# Reading antibody replacements against a bacterial DUF4258 protein

The target is a bacterial DUF4258 domain-containing protein, or possibly one domain of it: MVLRDQLDIRVHAAQRMLERNISVDDVLVVLNTGATIEEYPDDTPYPSRLTLGWVAERPVHVVWATAVTGRIVVITVYEPDSEEWDNTFRRRRT

The starting binder is an antibody Fv: VH: QVQLQESGPGLVKPSQTLSLTCSFSGFSLSTSGIGVGWIRQPSGKGLEWLAHILWNDRKSYNPSLKSRLTISKDTSKNQVSLKITSVTAADTAVYFCARIANSELAFASWGQGTLVTVSS VL: DIQMTQSTSSLSASVGDRVTITCRASQSISKFFNWYQQKPGKAVKLLIYWASNLRSGVPSRFSGSGSGTDYTLTISSLQQEDFATYFCQQADSSPLTFGQGTKLEIK

Folding the sequences together gives this model.
């Protein structure tokens, strides 16, 4: 269970969410019901993950990390481009 | 079949530490998106969430009680434990454990509860 | 903290009745809202999750609706086994909070 008050949404992620009309509720759906499809163990200050989820029929990718405080840091949010990702949005093309 | 059972001391004296164990079957805390939580119900009152722990060891505590609460898991034994320090009569309640599924964001399956009475 | 208020603590009804139980949140919450059923001597049961999704194995006579601050549980045709206490619960923000319960009694 990732709860609203546990989220730390970075300015870049908040800007992307506004541009794409993705709500905090949508991000919570992705974080709680989605699948981690990539991991970035070398990311700083914390290892990060890419999670795929669905808001209705919209594929949404969330890049996030767990801070040492236990908070969930939302680094970026986007709708995956079908030219960069396969039909499942789980694997990159080429 | 998912089953959960609480075990506890029944009677605890004020100022002592209350230790509770949830033993469960039909699911594993090694499964992504699964967790176990603790909820209590004082006699004739409502339900109060205490804490939960997820498969990835992520823990959450009710802020009003967090200084007194410790939750832990033993995945190999299918057990989750809760400790409550410095108990008072206000901690007298039926204590439930319940399975969390992130797909529901809910306490999806509950034990039957165990009564703990704090009395001198 | 988000307070969940069930304005009716006790409700009397007969088998076959349509029953509505209400719950109000102290502030607007997301769709992460649940209904539970509690009977003496039995495990608590999840009925409805995400305000309106019927949990598998729960009879179709149960339904949930609502958004923002106002939520309802409806039993379309009350059965003998539905006499119980019903709790709402929000999963939007910590601490997770429950309504105080509505006891549904046989008339």
């Amino acid at each position: 269970m990732v709860l609203r008050d546990q989220l730390d949404i970075r300015v870049h992620a908040a800007q992307r969410m506004l541009e794409r009309n993705i709500s905090v509720d949508d991000v919570l759906v992705v974080l709680n019901t989605g699948a981690t499809i990539e991991e970035y163990p070398d990311d700083t200050p914390y290892p990060s993950r890419l999670t795929l989820g669905w808001v209705a029929e919209r594929p949404v990718h969330v890049v996030w990390a767990t801070a040492v405080t236990g908070r969930i840091v939302v680094i970026t949010v986007y709708e995956p481009d079908s030219e960069e990702w396969d039909n499942t949005f789980r694997r990159r093309r080429t | 079949q998912v089953q959960l059972q609480e075990s506890g001391p029944g009677l605890v004296k004020p100022s002592q530490t209350l230790s509770l164990t949830c033993s469960f079957s039909g699911f594993s805390l090694s499964t992504s998106g699964i967790g176990v939580g603790w909820i209590r119900q004082p006699s004739g009152k409502g339900l109060e969430w205490l804490a939960h722990i997820l498969w990835n060891d992520r823990k959450s505590y009710n802020p009003s009680l967090k200084s007194r609460l410790t939750i832990s898991k033993d995945t190999s034994k299918n057990q989750v434990s809760l400790k409550i320090t410095s108990v008072t009569a206000a901690d007298t309640a039926v204590y439930f454990c319940a399975r969390i599924a992130n797909s529901e964001l809910a306490f999806a399956s509950w034990g039957q509860g165990t009564l703990v009475t704090v009395s001198s | 903290d988000i307070q969940m208020t069930q304005s009716t603590s006790s409700l009397s009804a007969s088998v076959g009745d349509r029953v509505t139980i209400t719950c109000r949140a102290s502030q607007s919450i997301s769709k992460f809202f649940n209904w539970y059923q509690q009977k003496p001597g039995k495990a608590v049961k999840l009925l409805i999750y995400w305000a309106s999704n019927l949990r598998s194995g729960v009879p179709s006579r149960f339904s949930g609706s609502g958004s923002g601050t106002d939520y309802t549980l409806t039993i379309s045709s009350l059965q003998q086994e539905d006499f119980a206490t019903y709790f709402c619960q929000q999963a939007d923000s910590s601490p997770l909070t429950f309504g105080q319960g509505t006891k549904l009694e046989i008339k």

The site comprises the target's N-terminal loop (Met1, Val2, Leu3), helical residues (Arg4, Asp5, Gln6, Asp25, Leu28, Val29, Asn32, Thr33) and strand residues (Thr36, Arg49, Thr66, Gly70, Ile72). Antibody residues are labelled VH or VL and numbered sequentially along each chain. All structures and binding effects here are computed, not measured.

The starting design, which has no reliably predicted pose, serves as the best design so far until a mutant outranks it.

## 1. VH p.Leu105Ile

With VH p.Leu105Ile in CDR-H3, the mutant ranks worse than the start and is set aside. Isoleucine keeps leucine's size and hydrophobicity but branches closer to the backbone. Neither design docks convincingly, so contacts cannot explain the difference.

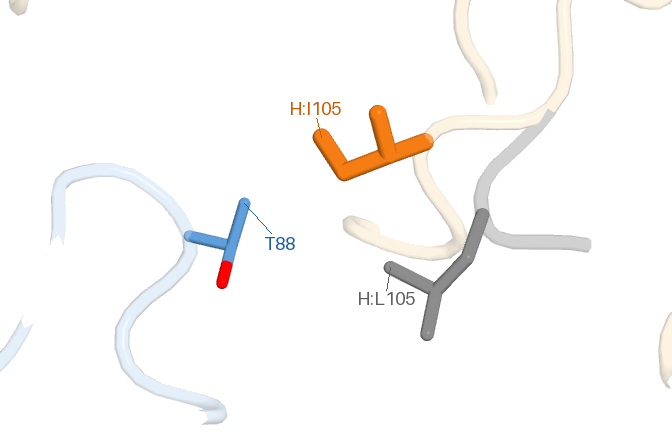
VH p.Leu105Ile near target Thr88, with the old binder laid onto the new pose (old side chain gray, new one orange, target residues blue). Each close-up shows one of several predicted models, with close polar atoms joined by dashes; the text follows the consensus of the predictions, so the two can differ.

## 2. VL p.Ser30His

The CDR-L1 replacement VL p.Ser30His has a negative predicted effect, so serine stays. A small hydroxyl side chain becomes a larger imidazole ring, but the pose remains too uncertain to say what it meets.

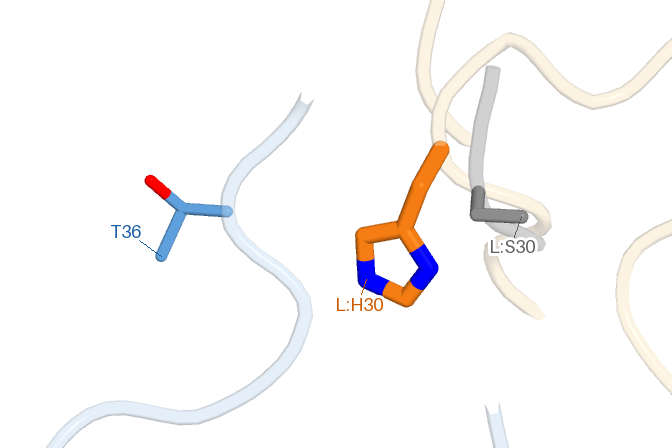
VL p.Ser30His near target Thr36, with the old binder overlaid on the new pose.

## 3. VL p.Ser94Thr

Computed binding goes down with VL p.Ser94Thr in CDR-L3, and the start is retained. Threonine preserves the hydroxyl and adds a methyl group. Without a dependable pose, the cost cannot be traced to any interaction.

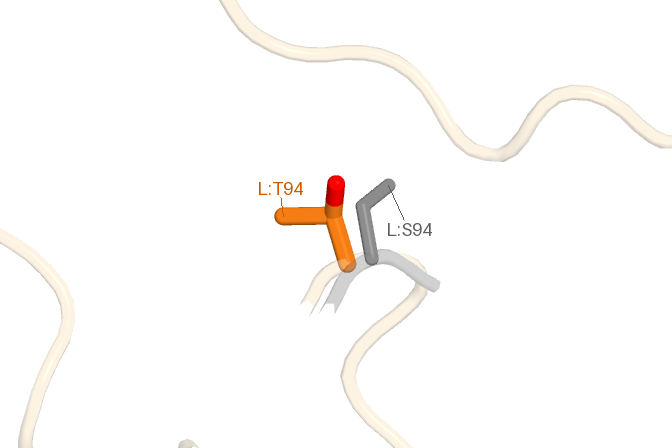
VL p.Ser94Thr, with the old binder overlaid on the new pose and no target residue close enough to draw.

## 4. VL p.Ser94Tyr

The mutant VL p.Ser94Tyr is expected to be a weaker binder than the start and is dropped. The same position now carries its hydroxyl on a large aromatic ring, and the antibody's placement is still unresolved.

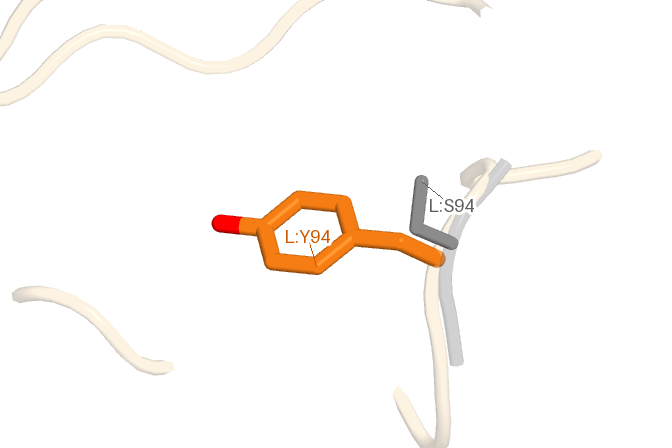
VL p.Ser94Tyr, with the old binder overlaid on the new pose and no target residue within drawing range.

## 5. VL p.Asp92Tyr

With VL p.Asp92Tyr in CDR-L3, the mutant ranks far better and becomes the best design so far. A well-defined pose now appears. VL Tyr92 lies against target Arg4, Asp25 and Leu28, hydrogen-bonds to Asp25, and forms a backbone-to-backbone hydrogen bond with Arg4.

A plausible reading is that aspartate brings a negative charge too close to target Asp25. Tyrosine removes that charge, can donate a hydrogen bond, and offers a broad ring to cover the neighbouring nonpolar surface.

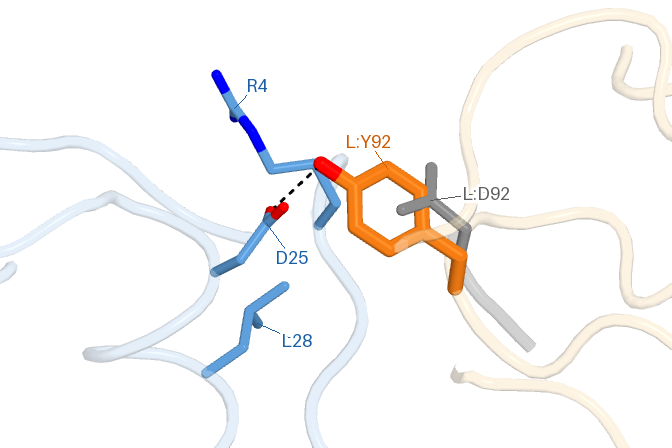
VL p.Asp92Tyr with target Arg4, Asp25 and Leu28.

## 6. VH p.Leu105Ile

On the design carrying VL Tyr92, VH p.Leu105Ile again has a negative predicted effect and is not kept. VH Leu105 rests against target Met1 and Asn32; isoleucine touches these and also Thr33. The contacts alone do not explain the decline, a reminder that touching more residues need not mean fitting better.

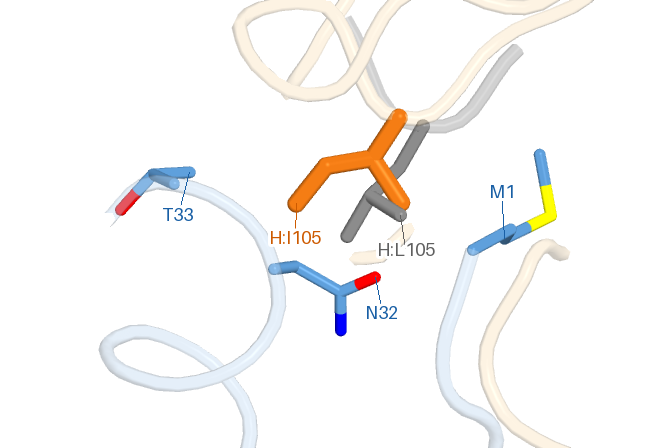
VH p.Leu105Ile with target Met1, Asn32 and Thr33.

## 7. VL p.Ala91Met/p.Ser94Lys

Combining VL p.Ala91Met/p.Ser94Lys in CDR-L3 sends computed binding sharply down, and both are discarded. Beforehand, VL Ala91 just grazes target Leu3, and the backbone of VL Ser94 hydrogen-bonds to target Asp5. Afterwards, the antibody cannot be placed reliably. The longer side chains may crowd the target's N-terminal segment, but their effects cannot be separated.

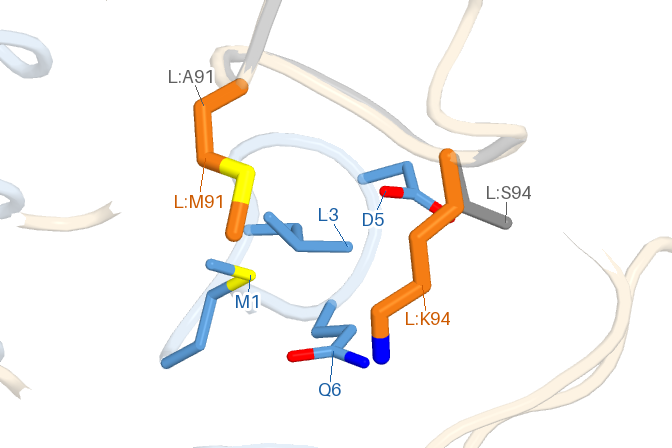
VL p.Ala91Met/p.Ser94Lys laid onto the earlier design's pose, with target Met1, Leu3, Asp5 and Gln6.

## 8. VL p.Leu96Glu

The CDR-L3 mutant VL p.Leu96Glu is expected to be a much weaker binder, so leucine remains. VL Leu96 makes a hydrophobic contact with target Leu3, whereas the glutamate version has no trustworthy pose. The likely problem is the cost of stripping water from a carboxylate beside a side chain that cannot compensate its charge.

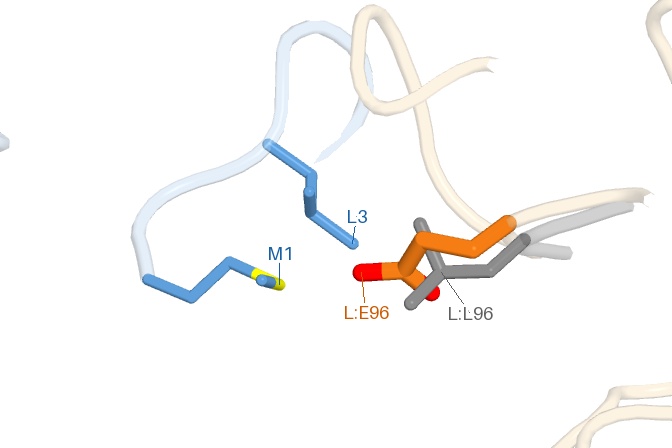
VL p.Leu96Glu laid onto the earlier design's pose, with target Met1 and Leu3.

## 9. VH p.Ser60His/VL p.Ser93His

The double mutant VH p.Ser60His/VL p.Ser93His ranks far worse and is not carried forward. In CDR-H2, VH His60 keeps serine's hydrogen bond to target Gln6. In CDR-L3, VL His93 leans on target Arg4 and Asp5 but loses serine's hydrogen bond to Asp5.

The changes spread. VH Leu54 loses touch with target Met1, while VH Arg58 gives up target Gln6 and Ile72 and engages Thr66. The bulkier rings may shift the interface, though neither can be blamed individually.

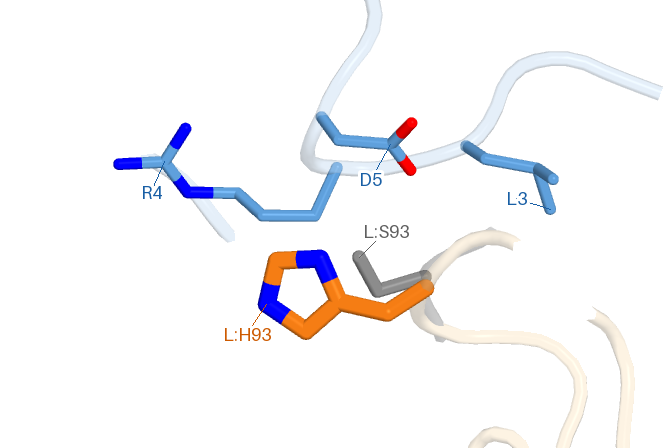
VL p.Ser93His with target Leu3, Arg4 and Asp5.

## 10. VH p.Leu54Glu

Computed binding goes up with VH p.Leu54Glu in CDR-H2, which joins VL Tyr92 in the best design so far. Leucine simply sits against target Met1, whereas glutamate hydrogen-bonds to its backbone. VH Arg58 gains a hydrogen bond to that backbone too.

Met1 begins the modelled target chain, so an acidic side chain may suit its free amino end. Compare mutant 8: the same leucine-to-glutamate replacement has opposite predicted effects in different surroundings.

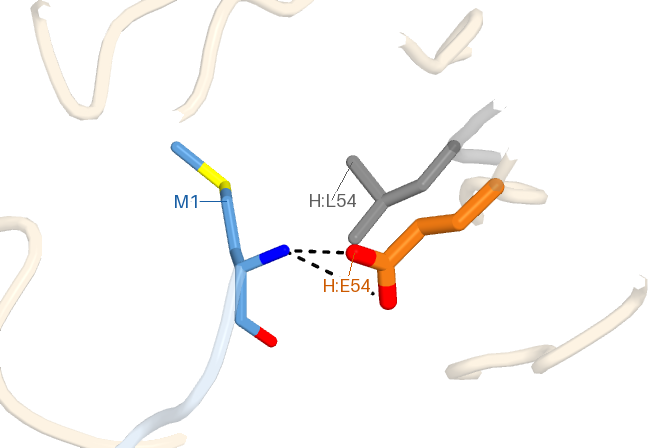
VH p.Leu54Glu with target Met1.

## 11. VL p.Ser30Tyr/p.Ser94Tyr

The predicted effect of VL p.Ser30Tyr/p.Ser94Tyr is strongly negative, and both serines stay. VL Ser30 touches and hydrogen-bonds to target Asp25, but tyrosine there finds no lasting partner. VL Tyr94 trades the backbone hydrogen bond to target Asp5 for a bond to the Met1 backbone and contact with Leu3 and Gln6.

VH Glu54 and VH Asn102 gain contact with target Met1, the latter also with Asn32. However, VH Arg58 and VH Ser60 lose their hydrogen bonds to target Gln6, and VH Arg58 releases the target Gly70 backbone. These polar losses probably outweigh the gains, with each tyrosine's share unknown.

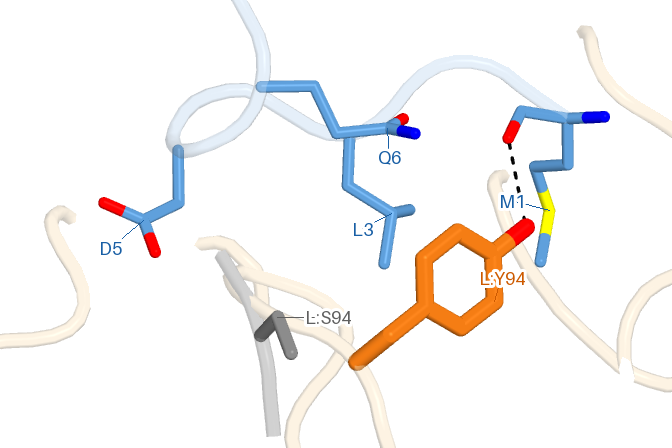
VL p.Ser94Tyr with target Met1, Leu3, Asp5 and Gln6.

## 12. VH p.Leu105Tyr/VL p.Ser94Asp

With VH p.Leu105Tyr/VL p.Ser94Asp, the mutant ranks far worse and is set aside. A pose in which VH Leu105 meets target Met1 and Asn32, and VL Ser94 bonds to target Asp5, gives way to an uncertain one. Tyrosine could be too large for the space, aspartate could be repelled by target Asp5, or both could contribute.

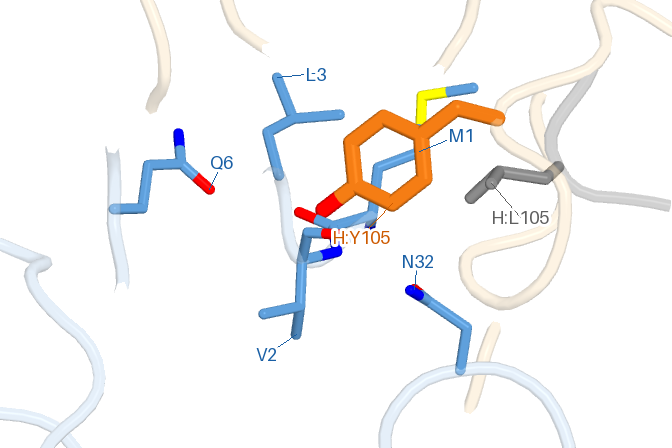
VH p.Leu105Tyr laid onto the earlier design's pose, with target Met1, Val2, Leu3, Gln6 and Asn32.

## 13. VH p.Leu105Thr/VL p.Ser94Asn

The pair VH p.Leu105Thr/VL p.Ser94Asn leaves computed binding about unchanged, so the best design so far stands. VH Thr105 still touches target Met1 but no longer reaches Asn32. VL Asn94 preserves the hydrogen bond to target Asp5, plausibly because that bond uses the antibody's backbone.

Elsewhere, VL Ser93 loses its bond to target Asp5 and VH Arg58 gains contact with target Thr66. These modest, uncharged side chains are tolerated together, although opposing effects could be cancelling.

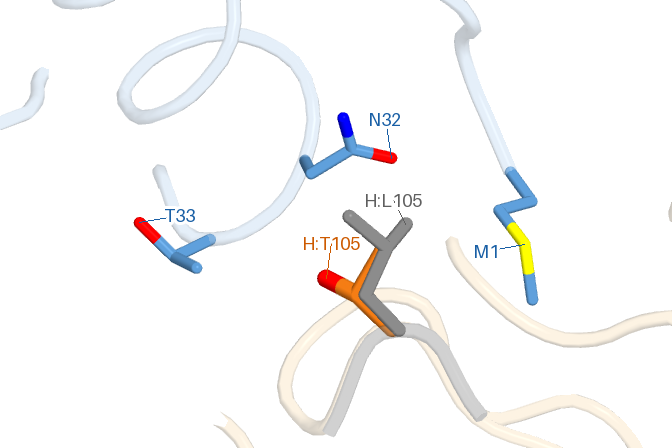
VH p.Leu105Thr with target Met1, Asn32 and Thr33.

## 14. VH p.Ser32Glu/p.Ser103Lys

The mutant VH p.Ser32Glu/p.Ser103Lys is expected to be a stronger binder, and both replacements enter the best design so far. In CDR-H1, VH Ser32 has no consistent partner, while the longer glutamate reaches a hydrogen bond with target Thr36 and a salt bridge with Arg49. In CDR-H3, VH Lys103 only brushes target Asn32 and Thr33, as serine does.

VH Asn102 also gains contact with target Asn32, and VL Ser30 sits less snugly against target Asp25. The new charge pair is an attractive explanation, but neither replacement is tested alone, so the gain belongs to the combination.

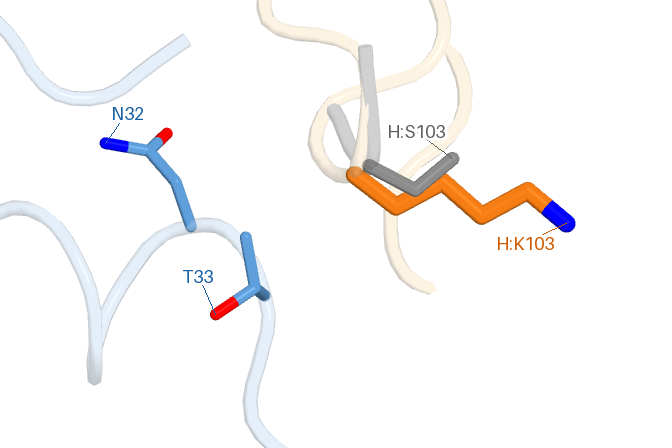
VH p.Ser103Lys with target Asn32 and Thr33.

## 15. VH p.Arg58Leu

Computed binding goes down with VH p.Arg58Leu in CDR-H2, so arginine is retained. VH Arg58 hydrogen-bonds to target Gln6 and the backbones of Met1 and Gly70, while lying along Thr66, Gly70 and Ile72. Leucine merely skims target Gln6 and Gly70, and the salt bridge from VH Glu32 to target Arg49 also disappears. Arginine's reach and polar tip seem to link the target's N-terminal segment to its strands in a way leucine cannot.

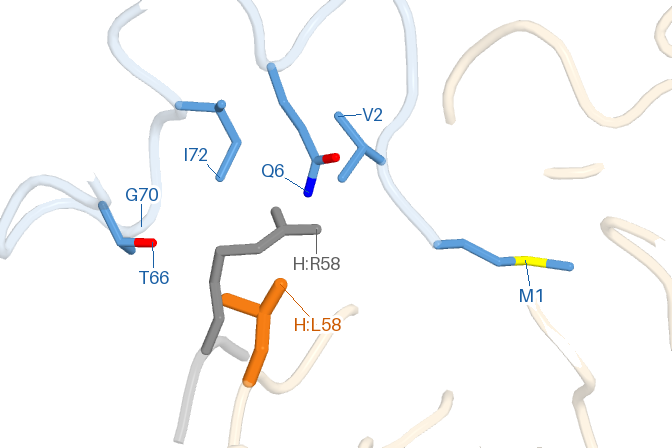
VH p.Arg58Leu with target Met1, Val2, Gln6, Thr66, Gly70 and Ile72.

## What this target wants from a binder

The overall best design is mutant 14, carrying VH p.Ser32Glu/p.Leu54Glu/p.Ser103Lys and VL p.Asp92Tyr. It ranks far better than the start, and its interface is predicted with confidence.

Its sequence is: VH: QVQLQESGPGLVKPSQTLSLTCSFSGFSLSTEGIGVGWIRQPSGKGLEWLAHIEWNDRKSYNPSLKSRLTISKDTSKNQVSLKITSVTAADTAVYFCARIANKELAFASWGQGTLVTVSS VL: DIQMTQSTSSLSASVGDRVTITCRASQSISKFFNWYQQKPGKAVKLLIYWASNLRSGVPSRFSGSGSGTDYTLTISSLQQEDFATYFCQQAYSSPLTFGQGTKLEIK

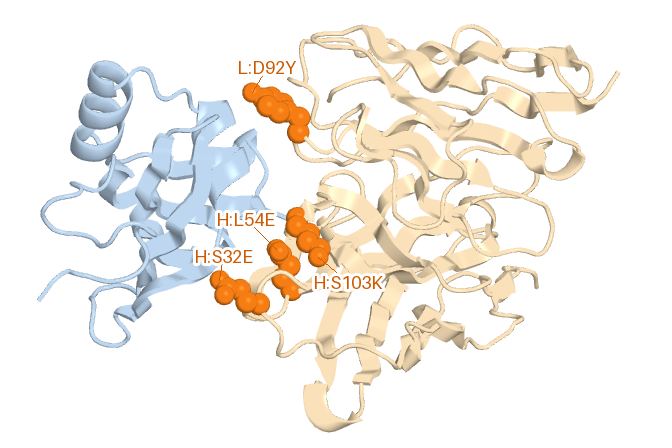
The whole final complex, with the target pale blue, the binder pale orange and side chains that differ from the start as orange spheres.

On the light chain, the predictions favor tyrosine at VL 92, where a ring with hydrogen-bonding capacity meets target Arg4, Asp25 and Leu28. They also favor hydrophobic VL Leu96 against target Leu3, and small polar residues at VL 30, 93 and 94 beside target Asp25 and Asp5. VL Phe32 and VL Trp50 add aromatic cover over the target's helical surface, though neither is varied.

On the heavy chain, they favor glutamate at VH 54 for the target Met1 backbone, arginine at VH 58 to span the N-terminal segment and strands, and VH Glu32 facing target Thr36 and Arg49, supported only alongside VH Lys103. VH Ser60 bonds to target Gln6, while VH His52, Ile100, Asn102 and Leu105 help enclose target Met1.

The predictions argue against acidic side chains at VL 92 or 96, leucine at VH 58 and isoleucine at VH 105. They also disfavor the combinations that put bulky or charged residues at VL 93 or 94, even where those bring new contacts.